# Editing a minibinder against ribosomal protein bS20

The target is small ribosomal subunit protein bS20 from *Parvibaculum lavamentivorans*.

Target sequence: MANTKSAKKAIRVIAKKTAVNKDRRSRMRTFVRKVEEALASGDKTAAQEALRAAQPEIMRAAQKGVIHKNTASRKVSRFTQRVKALS

Starting binder: MEREMRLLLSAIEENIDFFREEGEHRRVRILEESRERVIEMLRTGDYSGVEEVLDSYKSVPMFHQ

Every structure and outcome here is a computed prediction, not an experimental measurement.

## M1R

Problem: Binder Met1 rests against target Thr4 and Lys8. How does M1R compare in predicted affinity with the template, meaning the best design so far?

Solution: It falls short. Arg1 finds no stable contact, perhaps because target Lys8 repels its positive charge.

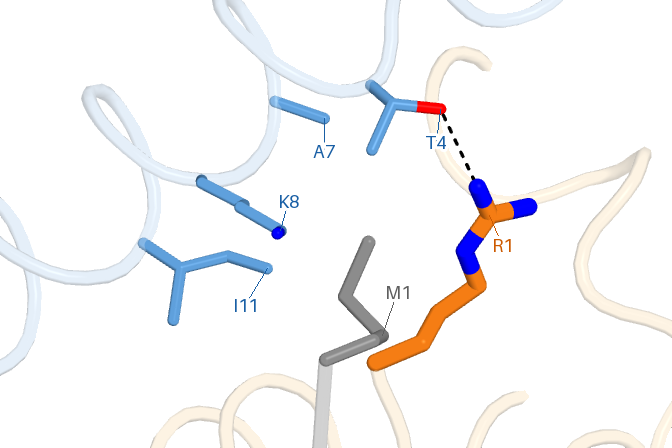
M1R near target Thr4 and Lys8, with the old side chain gray, the new one orange and target residues blue. Only one of the repeated predictions is pictured each time, with dashes for its possible hydrogen bonds; some don't hold up in repeat predictions, and the text doesn't count them.

## E22N+F63E

Problem: Binder Glu22, in helix 1, forms a salt bridge with target Lys75, while loop residue Phe63 touches target Gly65 and Val66. Does E22N+F63E improve or worsen predicted binding?

Solution: Neither, so the template stays. Both new residues only graze the target. Binder Phe18 picks up target Val66, which may compensate.

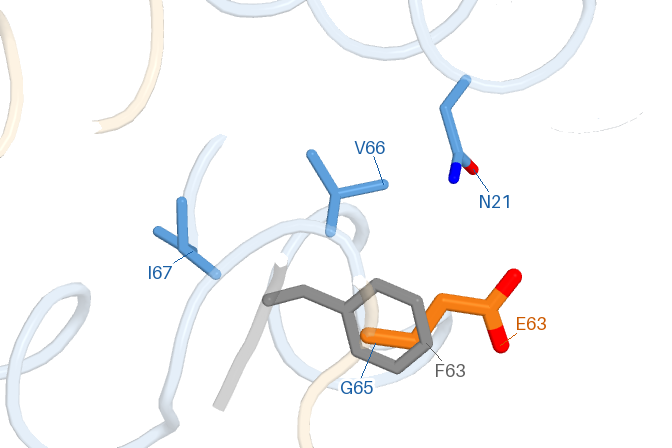
F63E near target Gly65 and Val66.

## L54P

Problem: Binder Leu54, in helix 3, contacts target Ala7 and Ile11. Does L54P reduce predicted affinity?

Solution: Yes, it seems to. Pro54 only skims that surface and, lacking a backbone amide hydrogen, probably disturbs its helix.

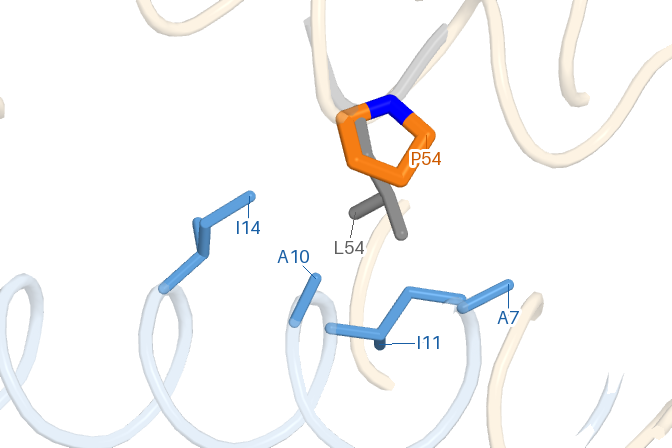
L54P near target Ala7 and Ile11, with the old binder overlaid on the new pose.

## A11V+I39L

Problem: Binder Ala11, in helix 1, touches target Thr18; Ile39, in binder helix 2, has no stable target contact. How does A11V+I39L compare with the template?

Solution: It is predicted to outperform the template and replaces it. Val11 reaches target Ala15 as well as Thr18, while Leu39 stays off the interface. Fuller hydrophobic packing is plausible, but neither edit is tested alone.

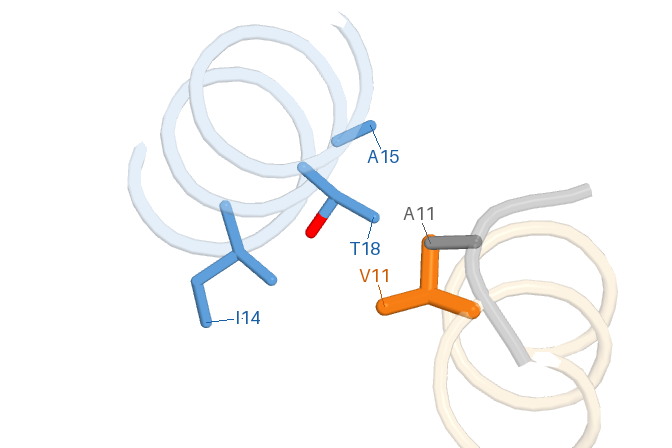
A11V near target Ile14, Ala15 and Thr18.

## L7W+N15F

Problem: In binder helix 1, Leu7 lies against target Ile11 and Ala15, and Asn15 hydrogen-bonds to target Arg25. Does L7W+N15F help or hurt modelled binding?

Solution: It hurts. Trp7 adds target Ile14 and Phe15 meets target Thr18, but the hydrogen bond disappears and binder Leu8 and Val11 lose some packing. The rings may crowd their neighbours.

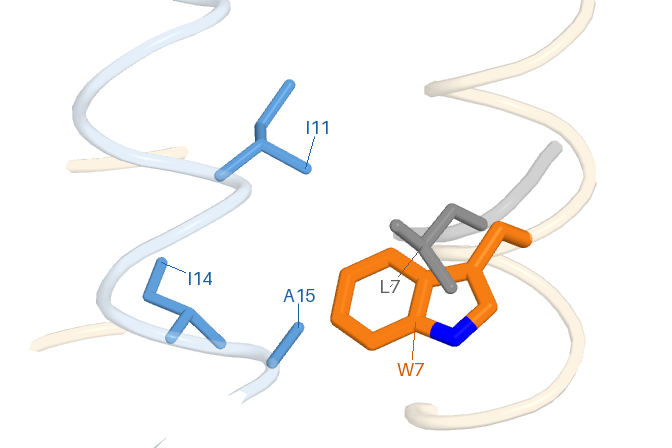
L7W near target Ile11, Ile14 and Ala15.

## L54K

Problem: Binder Leu54 now rests on target Ala7. Does L54K lower expected affinity?

Solution: Yes, sharply. Lys54 touches target Ala10 instead, and binder Leu7 loses target Ile11. Together with the proline variant, this suggests the position needs a hydrophobic, helix-friendly residue.

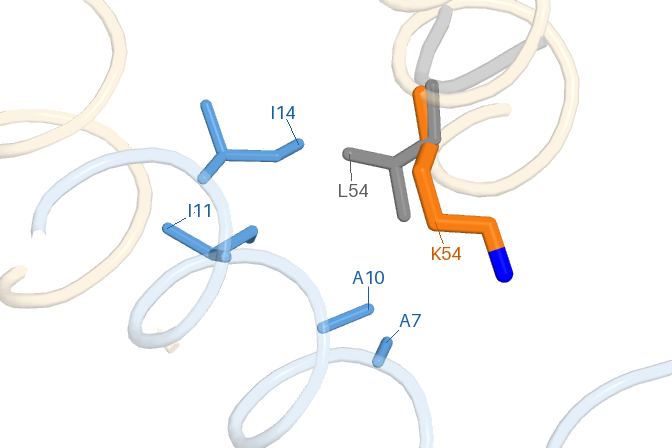
L54K near target Ala7 and Ala10.

## E21D+E22S

Problem: Binder Glu21 and Glu22 both form salt bridges with target Arg29, and Glu22 also pairs with target Lys75. How does E21D+E22S fare against the template?

Solution: Predicted affinity falls short. Asp21 keeps its bridge, but Ser22 makes only glancing contacts, and binder Glu24 loses target His68. Weaker charge pairing may be responsible, though the edits cannot be separated.

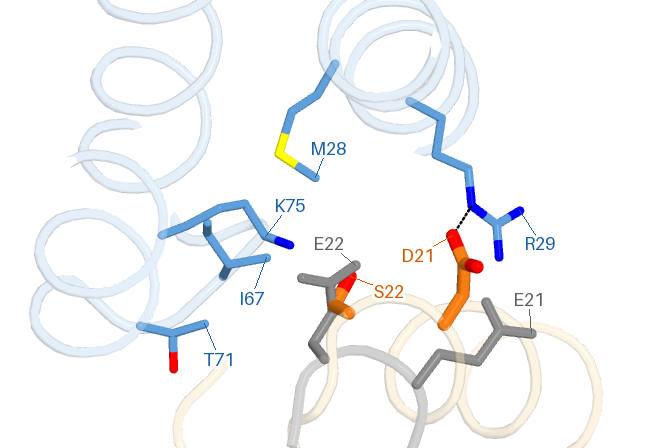
E21D+E22S near target Arg29 and Lys75.

## N15T+M62L

Problem: Binder Asn15 hydrogen-bonds to target Arg25, and loop residue Met62 makes a backbone hydrogen bond to target Asn21. Does N15T+M62L improve or worsen computed binding?

Solution: It worsens it. Neither replacement holds a contact, and binder Phe18 loses target Met28 and Arg29. The missing hydrogen bonds may help seat the binder.

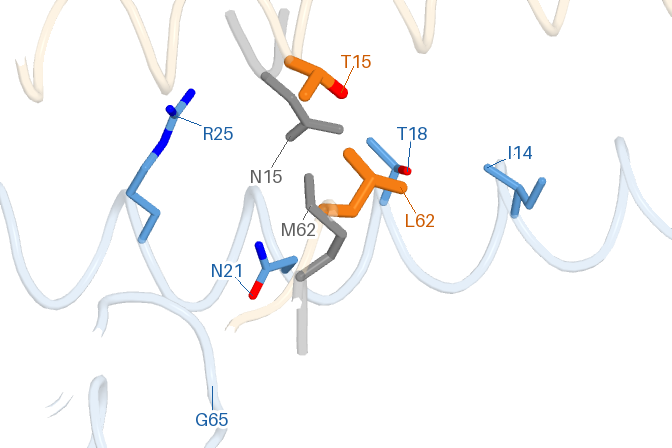
N15T+M62L near target Asn21 and Arg25.

## P61I+F63Y

Problem: In the binder's tail, Pro61 grazes target Gly65, and Phe63 now contacts target Lys17 and Asn21. Does P61I+F63Y reduce predicted affinity?

Solution: No, predicted affinity increases, and this variant becomes the template. Ile61 has no lasting contact and Tyr63 keeps only target Lys17, so the contacts do not explain the gain.

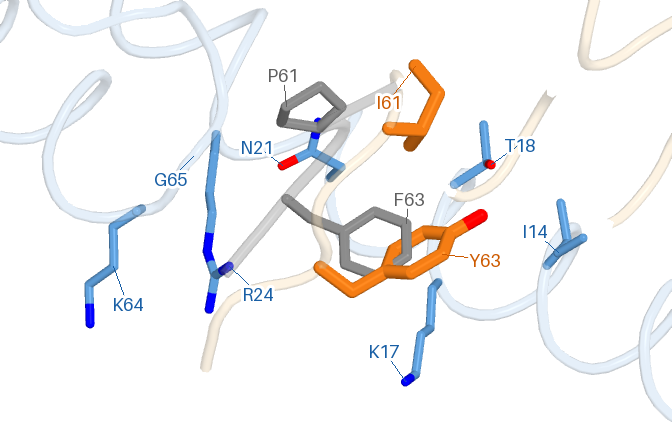
P61I+F63Y near target Lys17, Asn21 and Gly65.

## L7I+Y57D

Problem: Binder Leu7 covers target Ile11 and Ala15, while Tyr57, in binder helix 3, covers target Ile14. How does L7I+Y57D compare with the template?

Solution: Modelled binding is weaker. Ile7 retains only target Ile11, and Asp57 hardly reaches target Ile14, although binder Lys58 and Ile61 now touch it. A short, charged side chain probably suits this nonpolar patch poorly, but either edit could contribute.

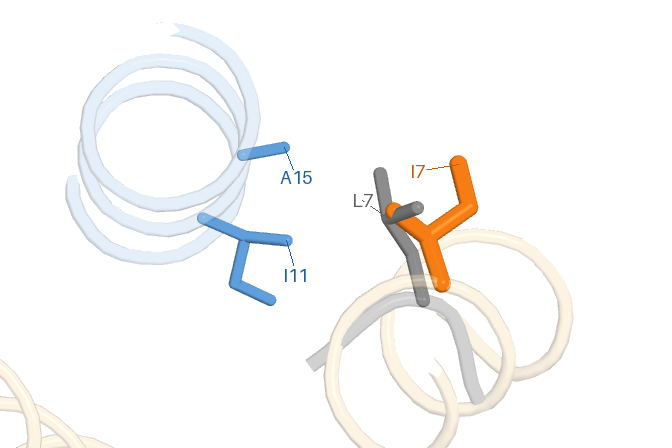
L7I near target Ile11 and Ala15.

## F18L

Problem: Binder Phe18, in helix 1, nestles among target Arg25, Met28, Arg29, Val66 and Ile67. Does F18L improve or worsen predicted binding?

Solution: It worsens it greatly. Leu18 keeps only target Arg25, and binder Asn15 loses its hydrogen bond. Leucine is hydrophobic too, but apparently cannot span the site as the broad ring does.

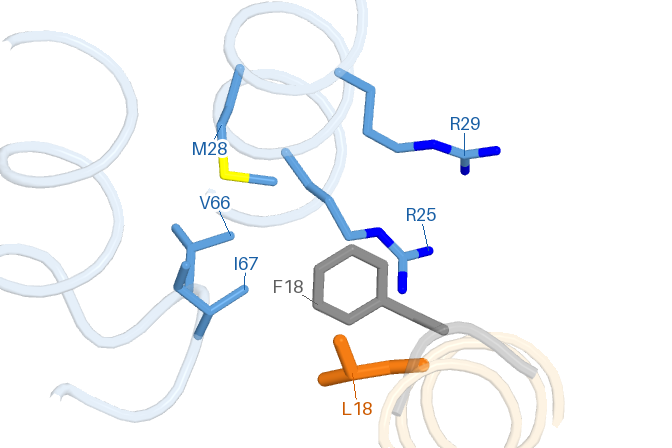
F18L near target Arg25, Met28 and Ile67.

## L7A+G23Y

Problem: Binder Leu7 contacts target Ile11 and Ala15, and loop residue Gly23 brushes target Arg74. Does L7A+G23Y reduce expected affinity?

Solution: Yes, it seems to. Ala7 loses both contacts, while Tyr23 still only brushes target Arg74. Lost packing is a likely cause, though replacing glycine could also strain the loop.

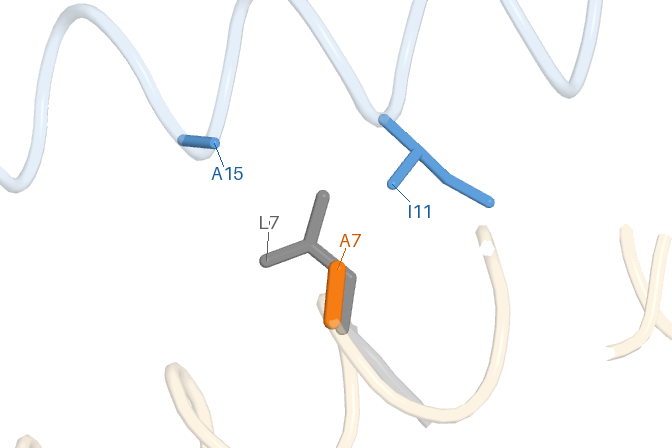
L7A near target Ile11 and Ala15.

## E14A+E24M

Problem: Binder Glu14, in helix 1, pairs with target Lys22. Binder loop residue Glu24 hydrogen-bonds to target Thr71 and the backbone of target His68. How does E14A+E24M measure up to the template?

Solution: Its predicted affinity falls far short. Ala14 scarcely meets target Arg25, and Met24 only grazes target Thr71. Removing both acids probably costs important polar anchors, in unknown shares.

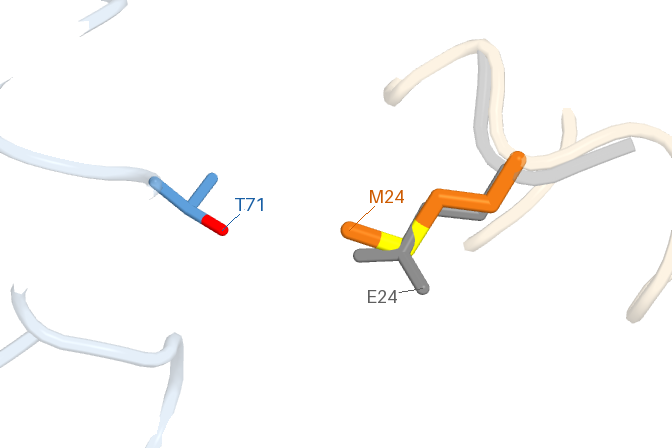
E24M near target Thr71, with the old binder overlaid on the new pose.

## S34L+M62P

Problem: Binder Ser34, in helix 2, has no stable target contact, and binder Met62 now only skims target Gly65. Does S34L+M62P help or hurt modelled binding?

Solution: It helps, and both edits enter the template. Neither new residue holds a target contact, leaving the gain unexplained. Leucine might stabilize the helix, or proline might stiffen the tail.

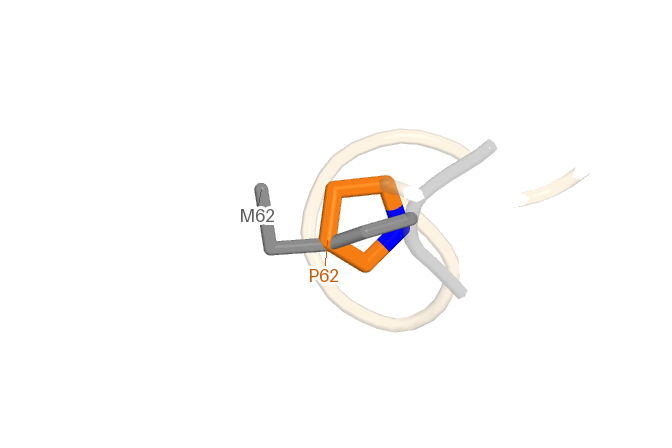
M62P, with no target residue close enough to draw.

## R27E

Problem: Binder Arg27, in helix 2, lightly touches target Gly65, Ile67 and His68. Does R27E reduce predicted affinity?

Solution: No, predicted affinity rises, making this variant the template. Glu27 hydrogen-bonds to target Thr71 and forms a salt bridge with target Arg74. Reversing the charge likely suits this basic patch, even though binder Glu21 loses its bridge.

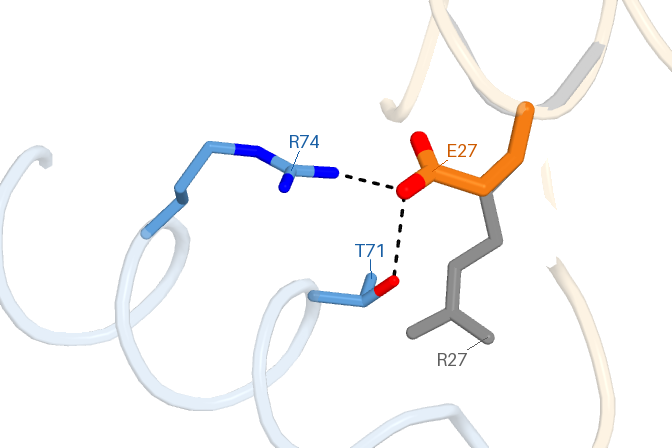
R27E near target Thr71 and Arg74, with the old binder overlaid on the new pose.

## E22W

Problem: Binder Glu22 touches target Met28 and pairs with target Arg29 and Lys75. How does E22W compare with the template?

Solution: Computed binding is much weaker. Trp22 contacts target Met28, Val32, Ile58, Ile67 and Lys75, but forfeits both salt bridges. Since asparagine is tolerated in an earlier paired variant, bulk may matter alongside the lost charge.

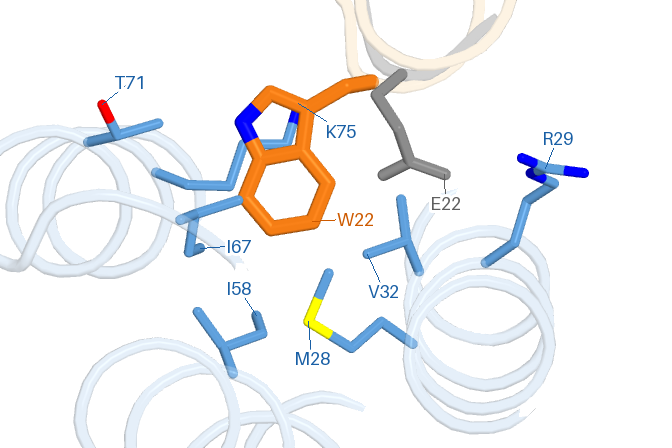
E22W near target Met28, Arg29 and Lys75.

## E51D

Problem: Binder Glu51, in helix 3, just reaches target Asn3. Does E51D improve or worsen predicted binding?

Solution: Neither; it looks neutral, and the template stays. Asp51 rests against target Ala2. Shortening an acid at the interface's edge probably changes little.

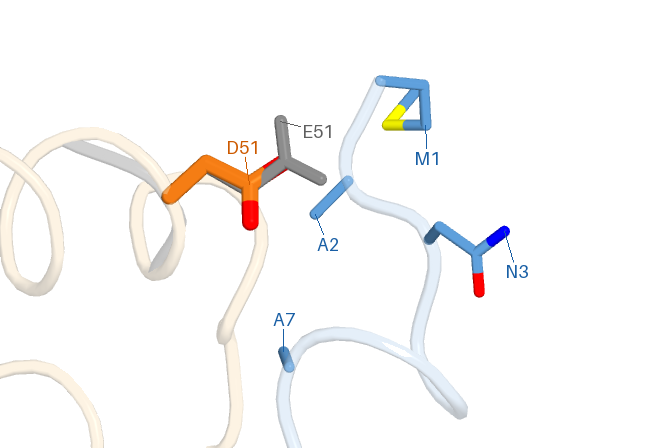
E51D near target Ala2 and Asn3.

## The resulting design

The best design carries A11V+R27E+S34L+I39L+P61I+M62P+F63Y. It is predicted to bind far better than the start, with a confidently modelled interface.

Final binder: MEREMRLLLSVIEENIDFFREEGEHREVRILEELRERVLEMLRTGDYSGVEEVLDSYKSVIPYHQ

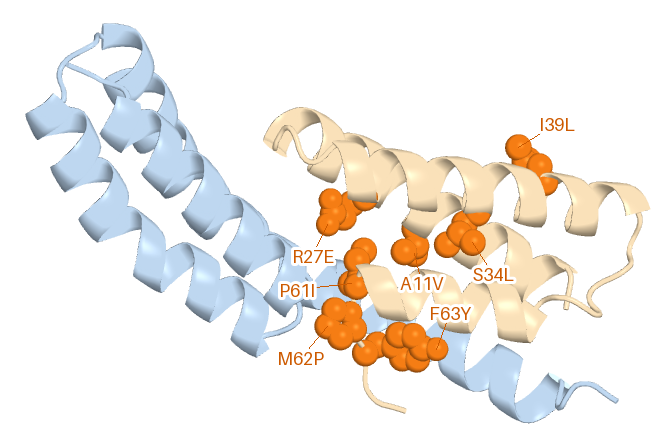
The final complex, with the target pale blue, the binder pale orange and changed side chains as orange spheres.

## What bS20 wants from a binder

The predictions favor hydrophobic side chains along the target helix from Ala7 to Thr18: binder Leu7, Leu8, Val11, Leu54 and Tyr57. They strongly prefer phenylalanine to leucine at binder position 18, against target Arg25, Met28 and Ile67, with binder Asn15 hydrogen-bonding nearby.

They also favor glutamates facing the target's positive charges. Binder Glu14 meets target Lys22, while binder Glu22, Glu24 and Glu27 engage target Arg29, Arg74, Lys75 and Arg78 between them.

Single edits to the binder argue against arginine at position 1, proline or lysine at 54, and tryptophan at 22. Paired edits suggest, less directly, keeping Leu7 and Asn15 and not removing the acids at 14 and 24 together.